# A minibinder against a Micromonosporaceae anti-sigma regulatory factor

An exposed phenylalanine, with a tyrosine one helical turn away, marked the middle of the site on this anti-sigma regulatory factor (Ser/Thr protein kinase) from Micromonosporaceae. The starting design, a 79-residue minibinder, laid two helices across it. All structures and outcomes here were computed predictions, not laboratory measurements.

Target sequence: MDAARDGDLSPRSEATAPLAVRFTATEITGLRHEVARLAAAHGLRDDRLDDFVFAVYEILTNAVRHGGGSGSLQLDHVGAELVCQVDDDGPGFAAGQLSAQSPLRTGGRGLQLVRELTDSLTIIPRTPGTSVEVRVSLAAVL

Starting design: MEITDEELDRRFLRAAIALMRARPEMAPGVLEQLASLTGEFGPLKISLDDGKEEFDLSKEEDFERFEEYMREERRRRLQ

The two are predicted to dock like this:
Amino acid sequence: MDAARDGDLSPRSEATAPLAVRFTATEITGLRHEVARLAAAHGLRDDRLDDFVFAVYEILTNAVRHGGGSGSLQLDHVGAELVCQVDDDGPGFAAGQLSAQSPLRTGGRGLQLVRELTDSLTIIPRTPGTSVEVRVSLAAVL
Amino acid sequence: MEITDEELDRRFLRAAIALMRARPEMAPGVLEQLASLTGEFGPLKISLDDGKEEFDLSKEEDFERFEEYMREERRRRLQ
């Protein structure tokens, strides 16, 4: 191994460590707080921080209301983006149902809010469950 | 950053109000989210319009008055 040991430079600080947790309805408020702290630690500020937190909370609320009441959240940076993925434990979309009845897939108030407040929203059906991923750029703050 | 949970709740509320003012079409969805939080705040007082409107969102009557205030503001901004 050459001088590339610098690739293991300093460990990430506790403030920017990845977040990976499971949740139920009783945890989503506390998780909103953790997301806010972690996003701020990554350098999101003011409106961008607030928008991201609001979008993630909407996704958590939808997982609880429509996704079986529980799920998992992962939050970390990937390159110059902060990426949050929420996987619900619900029944998921049936094959061929993605376009029809899901509040997460179409222009419900919650999905419009998430689309407007983040740089990217991706909804991935699973069997079972649904994955919702949002991204925001960190380039302006890095 | 040692932001308390209470300070984060206040920040979330202020940001939600600012969002509803900047994007009035989003107000119904934002109000629905805020309603899910009313039982989890301690005394949470907000002052709008330079103190002309004051609400304690831990109180059900004040939250209802706050919702109507924001709906009226949305209506005015969307005329």
């Amino acid at each position: 191994m050459d001088a590339a040991r610098d690739g293991d430079l300093s460990p990430r600080s506790e403030a920017t460590a990845p977040l990976a947790v499971r949740f139920t309805a009783t945890e989503i408020t506390g998780l909103r707080h953790e997301v806010a702290r972690l996003a701020a630690a990554h350098g999101l500020r003011d409106d961008r921080l607030d928008d991201f937190v609001f979008a993630v909370y909407e996704i958590l609320t939808n997982a609880v209301r429509h996704g079986g009441g529980s799920g998992s959240l992962q939050l970390d940076h990937v390159g110059a983006e902060l990426v949050c993925q929420v996987d619900d434990d619900g029944p998921g979309f049936a094959a061929g149902q993605l376009s029809a009845q899901s509040p997460l897939r179409t222009g419900g108030r919650g999905l419009q809010l998430v689309r407007e407040l983040t740089d990217s929203l991706t909804i991935i059906p699973r069997t079972p469950g649904t994955s919702v991923e949002v991204r925001v750029s960190l380039a302006a703050v890095l | 950053m040692e932001i308390t949970d209470e300070e984060l709740d206040r920040r979330f509320l202020r940001a939600a109000i600012a969002l509803m003012r900047a994007r009035p079409e989003m107000a119904p969805g934002v109000l629905e989210q805020l309603a899910s939080l009313t039982g989890e705040f301690g005394p949470l007082k907000i002052s709008l319009d330079d103190g002309k409107e004051e609400f304690d969102l831990s109180k059900e009557e004040d939250f209802e008055r706050f919702e109507e205030y924001m709906r009226e503001e949305r209506r005015r901004r969307l005329q």

Mutations were made in the binder, and each mutant was compared with the working design, the best up to that point.

## Helices 1 and 2 along the site

Asp5Phe + Gln33Ile + Glu61Lys was predicted to weaken the interaction greatly. Asp5 had formed a salt bridge with target Arg37 and Gln33 a hydrogen bond with target Glu58, neither possible for a hydrocarbon side chain. Glu61 had made no consistent contact. The mutant could not be placed reliably.

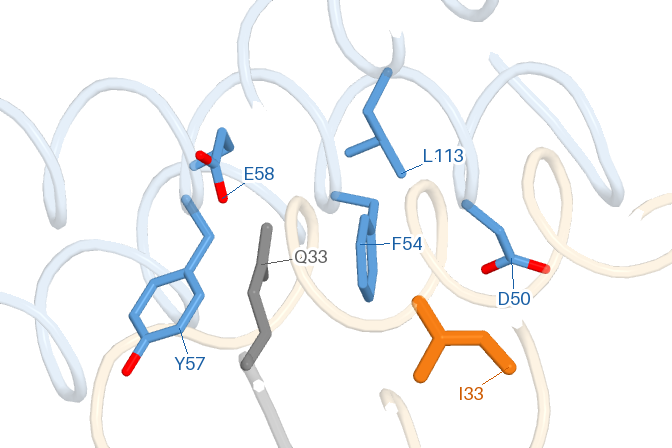
Gln33Ile on the earlier pose near target Phe54, Tyr57 and Glu58, with the old side chain gray, the new one orange and target residues blue. Dashes in these pictures mark polar contacts in a single prediction; the text goes by what most predictions agree on, which may be fewer bonds.

The binder with Thr4Gln + Glu32Tyr + Glu40His was expected to bind far less avidly than the working design. Its position was uncertain. Thr4 had only grazed the target, so losing the Glu32 salt bridge to target Arg109, or altering the Glu40 hydrogen bond to target Thr29, probably mattered more.

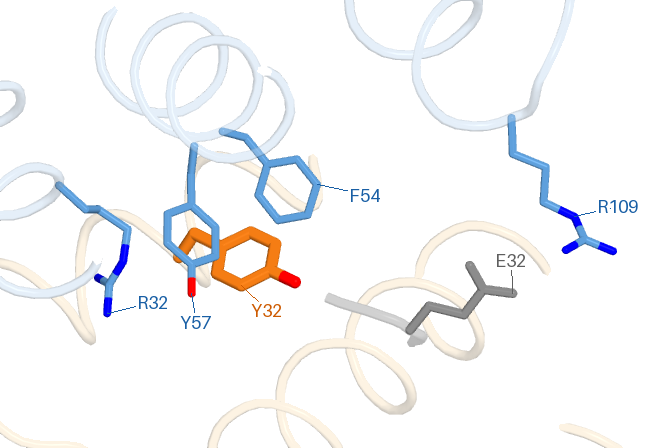
Glu32Tyr on the earlier pose near target Tyr57 and Arg109.

The modelled effect of Met26Asn + Pro28Trp on target engagement was a large reduction. Met26 had rested against target Leu113 and Glu116, and Pro28 against target Arg109. No dependable complex emerged, perhaps because asparagine was too polar for the leucine or tryptophan too bulky.

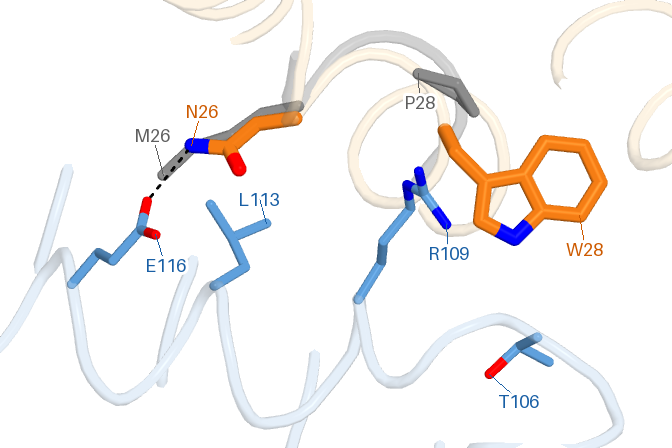
Met26Asn + Pro28Trp near target Arg109, Leu113 and Glu116.

For Asp5Glu + Asp9Ile, predicted binding was much lower, with no clear placement. Glutamate preserved the charge facing target Arg37, but isoleucine could replace neither Asp9's salt bridge to target Arg32 nor its hydrogen bond to target His33.

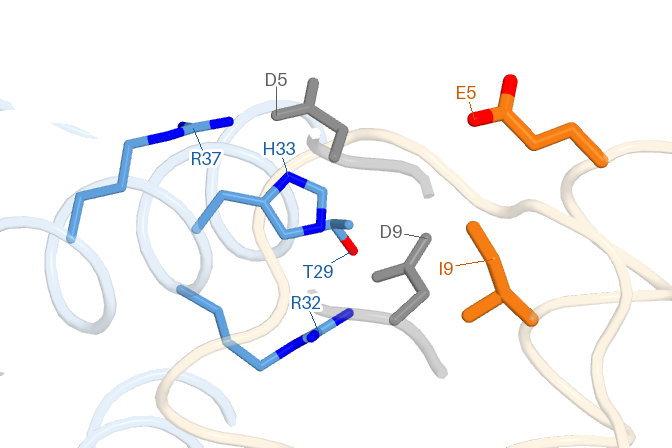
Asp5Glu + Asp9Ile on the earlier pose near target Arg32, His33 and Arg37.

## Side chains facing the aromatic patch

Our model estimated that Met26Leu + Leu37Phe boosted binding, and this mutant became the working design. Leu26 lay against target Gln112 and Glu116, while Phe37, like the leucine before it, contacted target Tyr57. A broader aromatic surface may have helped, although the contacts showed no obvious gain, and binder Arg11 lost a hydrogen bond to the backbone of target Asp46.

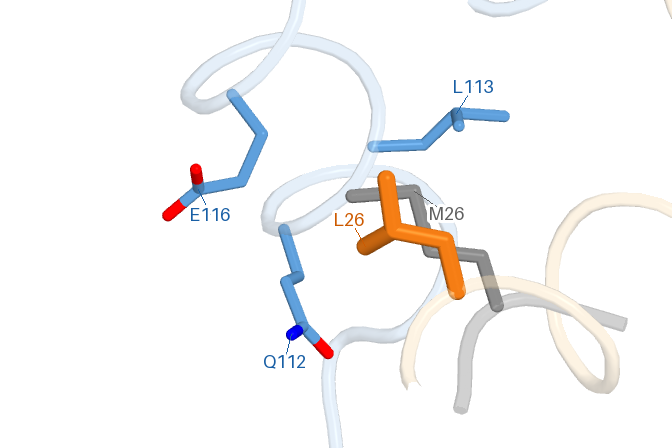
Met26Leu near target Gln112, Leu113 and Glu116.

Phe12Ser + Glu32Ile was predicted to weaken the interaction severely. Phe12 had covered target Arg32, Val53, Phe54 and Tyr57, a surface serine was presumably too small to fill. Isoleucine removed the charge paired with target Arg109, and the binding mode was unresolved.

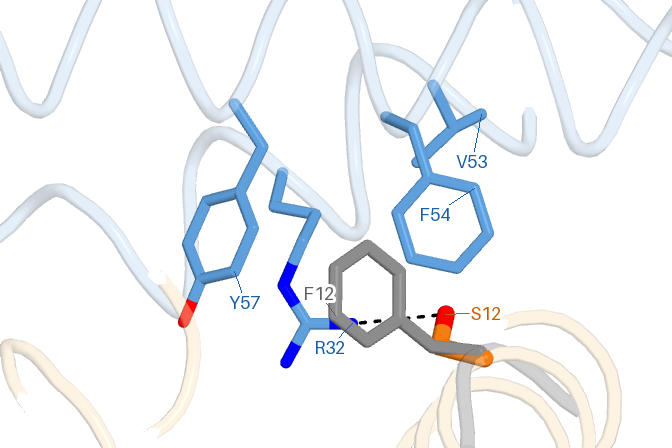
Phe12Ser near target Arg32, Val53, Phe54 and Tyr57.

The binder with Phe12Met + Leu19Phe + Glu32His was expected to bind far less avidly. It adopted a different pose, with Met12 merely brushing target Arg109. Position 19 lost its contacts with target Phe54 and Leu117, and His32 hydrogen-bonded to target Arg65 in place of the salt bridge to Arg109.

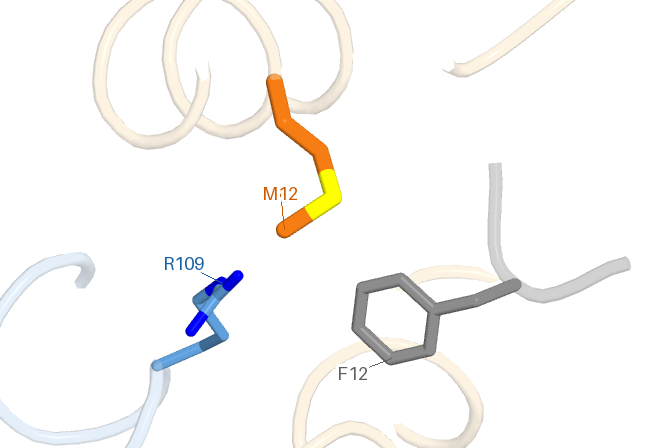
Phe12Met near target Arg109, with the old binder laid onto the new pose.

## Binder position 37 and the flanking loops

The computed effect of Ile3Asp + Pro28Glu + Phe37Gln was a steep fall in engagement. Ile3 had hydrogen-bonded to target Arg37 through its backbone, while Pro28 and Phe37 had leaned on target Arg109 and Tyr57. Without a reliable structure, the cause was unclear.

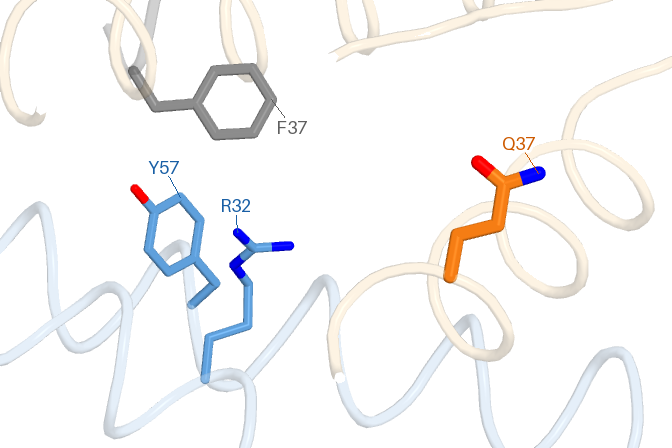
Phe37Gln on the earlier pose near target Arg32 and Tyr57.

For Arg11Glu + Ala16Trp + Phe37Leu, predicted binding was much lower, and the pose uncertain. Leu37 had been accommodated in the starting design. More plausibly, glutamate turned the salt bridge with target Asp50 into a repulsion, or tryptophan crowded target Phe54.

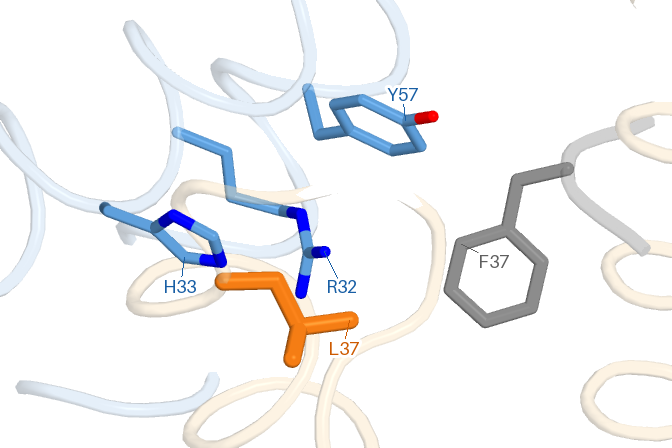
Phe37Leu on the earlier pose near target Arg32, His33 and Tyr57.

Our model estimated that Ala16Asp + Pro28Glu + Phe37Gln boosted binding, and all three were carried forward. Gln37 kept the contact with target Tyr57 and added a hydrogen bond to target Arg32. Asp16 still lay against target Phe54, and Glu28 against target Arg109, without a salt bridge. Binder Phe12 exchanged target Phe54 and Tyr57 for Ala36, and binder Leu26 reached target Leu113. Since Glu28 and Gln37 had fared poorly alongside Ile3Asp, either Asp3 had been harmful, Asp16 was helpful, or both.

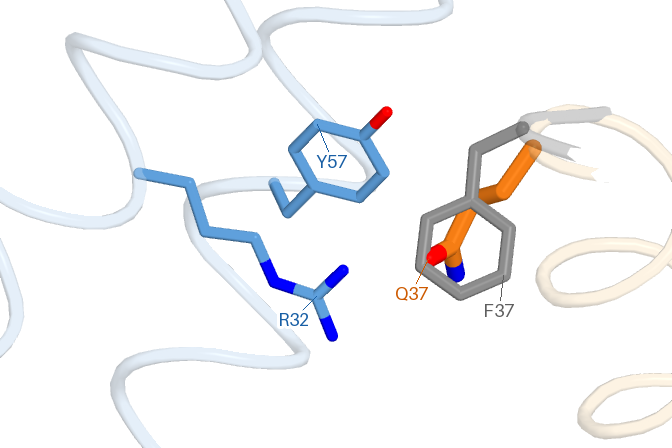
Phe37Gln near target Arg32 and Tyr57.

Ile3Phe + Phe41Asp was predicted to leave the interaction about the same, and was not adopted. Phe3 retained the backbone hydrogen bond to target Arg37, which needs no particular side chain. Asp41 only skimmed target Thr29 and Tyr57, suggesting that Phe41's contact with Thr29 had contributed little.

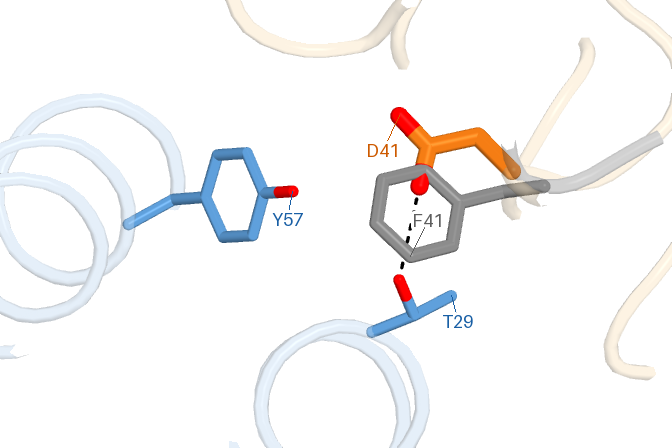
Phe41Asp near target Thr29 and Tyr57.

## Around target Arg32 and Val53

The binder with Phe12Met + Val30Gly was expected to bind far less avidly. The pose changed, and position 12 left target Arg32, His33, Ala36 and Val53 for Arg109. Glycine gave up valine's contacts with target Phe54 and Leu113 and may also have loosened helix 2.

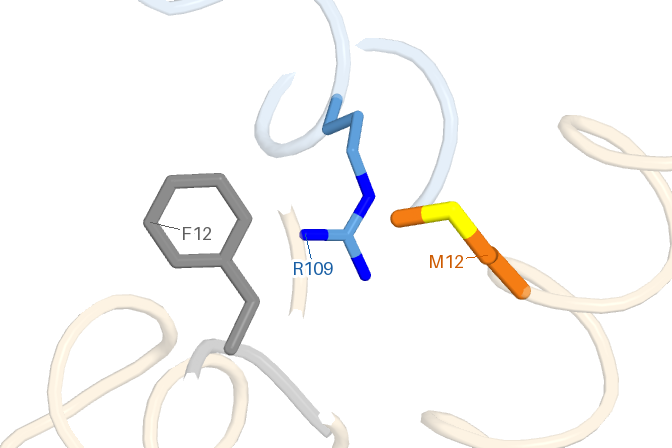
Phe12Met near target Arg109, with the old binder laid onto the new pose.

The modelled effect of Asp5Pro + Gln37Arg was a large reduction in engagement. Pro5 lost the salt bridge to target Arg37, and binder Ile3 and Leu8 also let go of that residue. The new arginine still touched target Tyr57 but put a like charge beside target Arg32, where glutamine had hydrogen-bonded. A new salt bridge from binder Glu40 to target Arg65 apparently did not compensate.

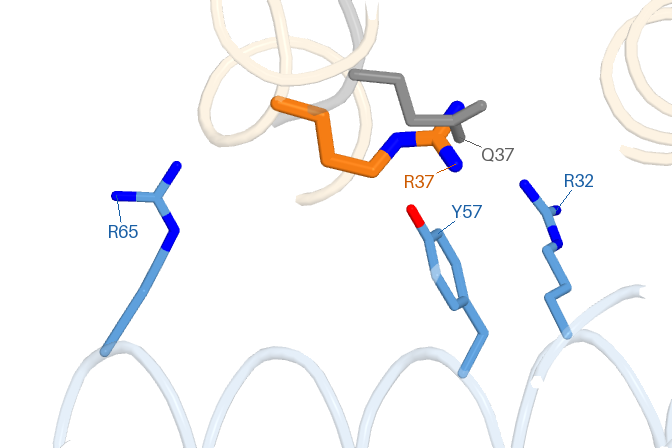
Gln37Arg near target Arg32, Tyr57 and Arg65.

For Phe12Leu + Phe41His, predicted binding was higher, and this became the working design. Leu12 kept target Arg32 and Val53 but not His33 or Ala36, and His41 only grazed target Thr29 and Arg32. Binder Met1 settled against target Arg37 and Ala40 as binder Leu8 left Arg37. Branched leucine may have fitted better than serine or flexible methionine, though none was tested alone.

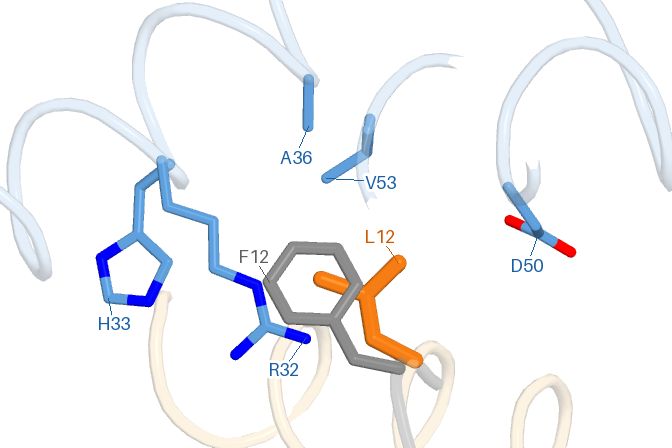
Phe12Leu near target Arg32, His33, Ala36 and Val53.

## The binder's acidic positions

Our model estimated that Asp5Ile + Ala15Glu greatly diminished binding, and gave no trustworthy pose. Isoleucine could not pair with target Arg37. Ala15 had sat against target Asp50, which would probably repel a glutamate.

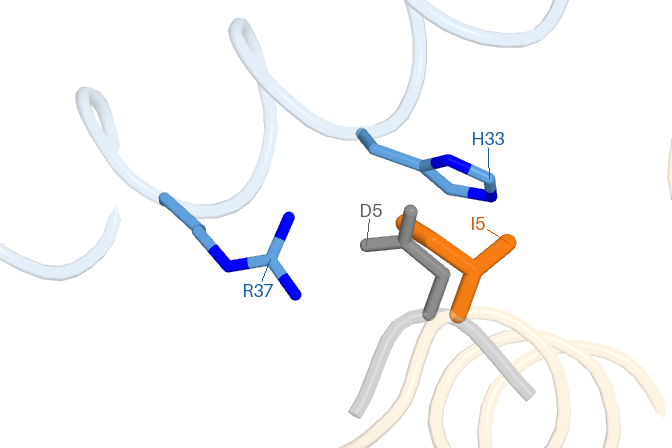
Asp5Ile on the earlier pose near target His33 and Arg37.

Asp9Glu + Glu32Val was predicted to weaken the interaction sharply, leaving the placement in doubt. The extra methylene may have disturbed Asp9's hydrogen bond to target His33, while valine removed the charge facing target Arg109.

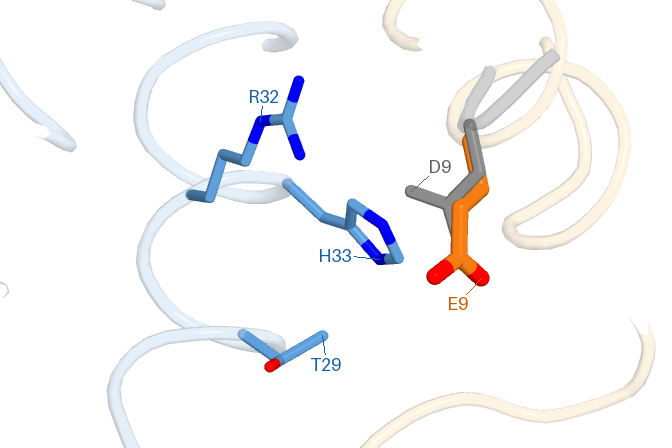
Asp9Glu near target Thr29, Arg32 and His33.

The binder with Leu26Arg + Glu32Asp + Gln33Arg was expected to bind far less avidly. Leu26 had contacted target Leu113, and Gln33 had lain against target Phe54 and Tyr57, hydrogen-bonding to Glu58 and the Phe54 backbone. In the altered pose neither new arginine made a lasting contact, and Asp32 paired with target Arg65 instead of Arg109.

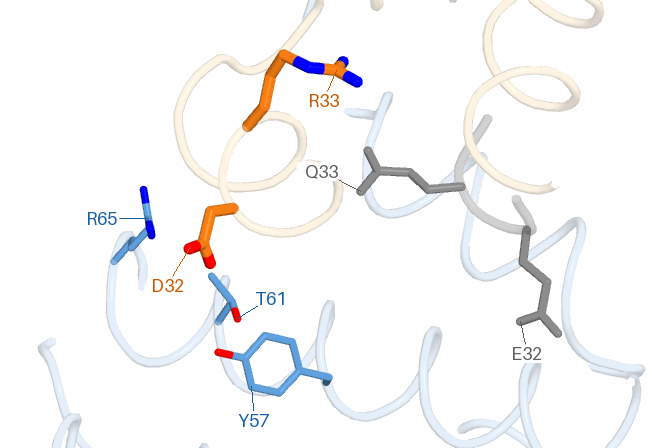
Glu32Asp + Gln33Arg near target Tyr57, Thr61 and Arg65, with the old binder laid onto the new pose.

The computed effect of Asp5Glu + Glu28Tyr was a large drop in engagement, with no settled pose. Tyrosine removed an acid beside target Arg109. Both mutants containing Glu5 fared poorly, hinting that length as well as charge mattered between target His33 and Arg37.

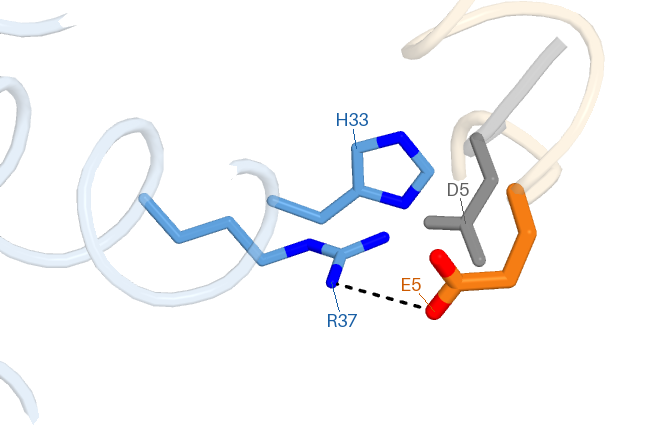
Asp5Glu on the earlier pose near target His33 and Arg37.

## The whole interface

The best design combined Phe12Leu + Ala16Asp + Met26Leu + Pro28Glu + Leu37Gln + Phe41His. It was predicted to bind far better than the starting design, with a confidently modelled interface.

Final design: MEITDEELDRRLLRADIALMRARPELAEGVLEQLASQTGEHGPLKISLDDGKEEFDLSKEEDFERFEEYMREERRRRLQ

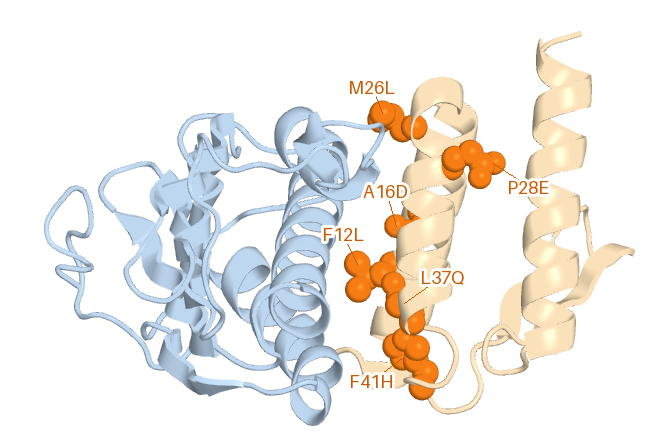
The final complex, with the target pale blue, the binder pale orange and side chains that differ from the start as orange spheres.

Because mutations always came in groups, individual preferences remained inferences. At the center, the predictions favored moderately sized hydrophobic side chains: binder Leu12 on target Arg32 and Val53, Leu19 on target Leu117, and Leu26 and Val30 on target Leu113, with Val30 also covering Phe54. Binder Gln33 and Gln37 suited target Tyr57, resting against it while hydrogen-bonding to target Glu58 and Arg32, respectively.

Around the rim, the predictions favored complementary polar groups: binder Asp5 with target Arg37, Asp9 with target His33, Arg11 with target Asp50, Arg23 with target Glu116 and Glu32 with target Arg109. Every mutant altering binder position 5, 9, 32 or 33 scored far worse, even with aspartate and glutamate interchanged. The predictions also argued against like charges beside target Arg32 or Asp50, serine or methionine at binder position 12, and glycine at 30. Loop position 41 appeared the most tolerant.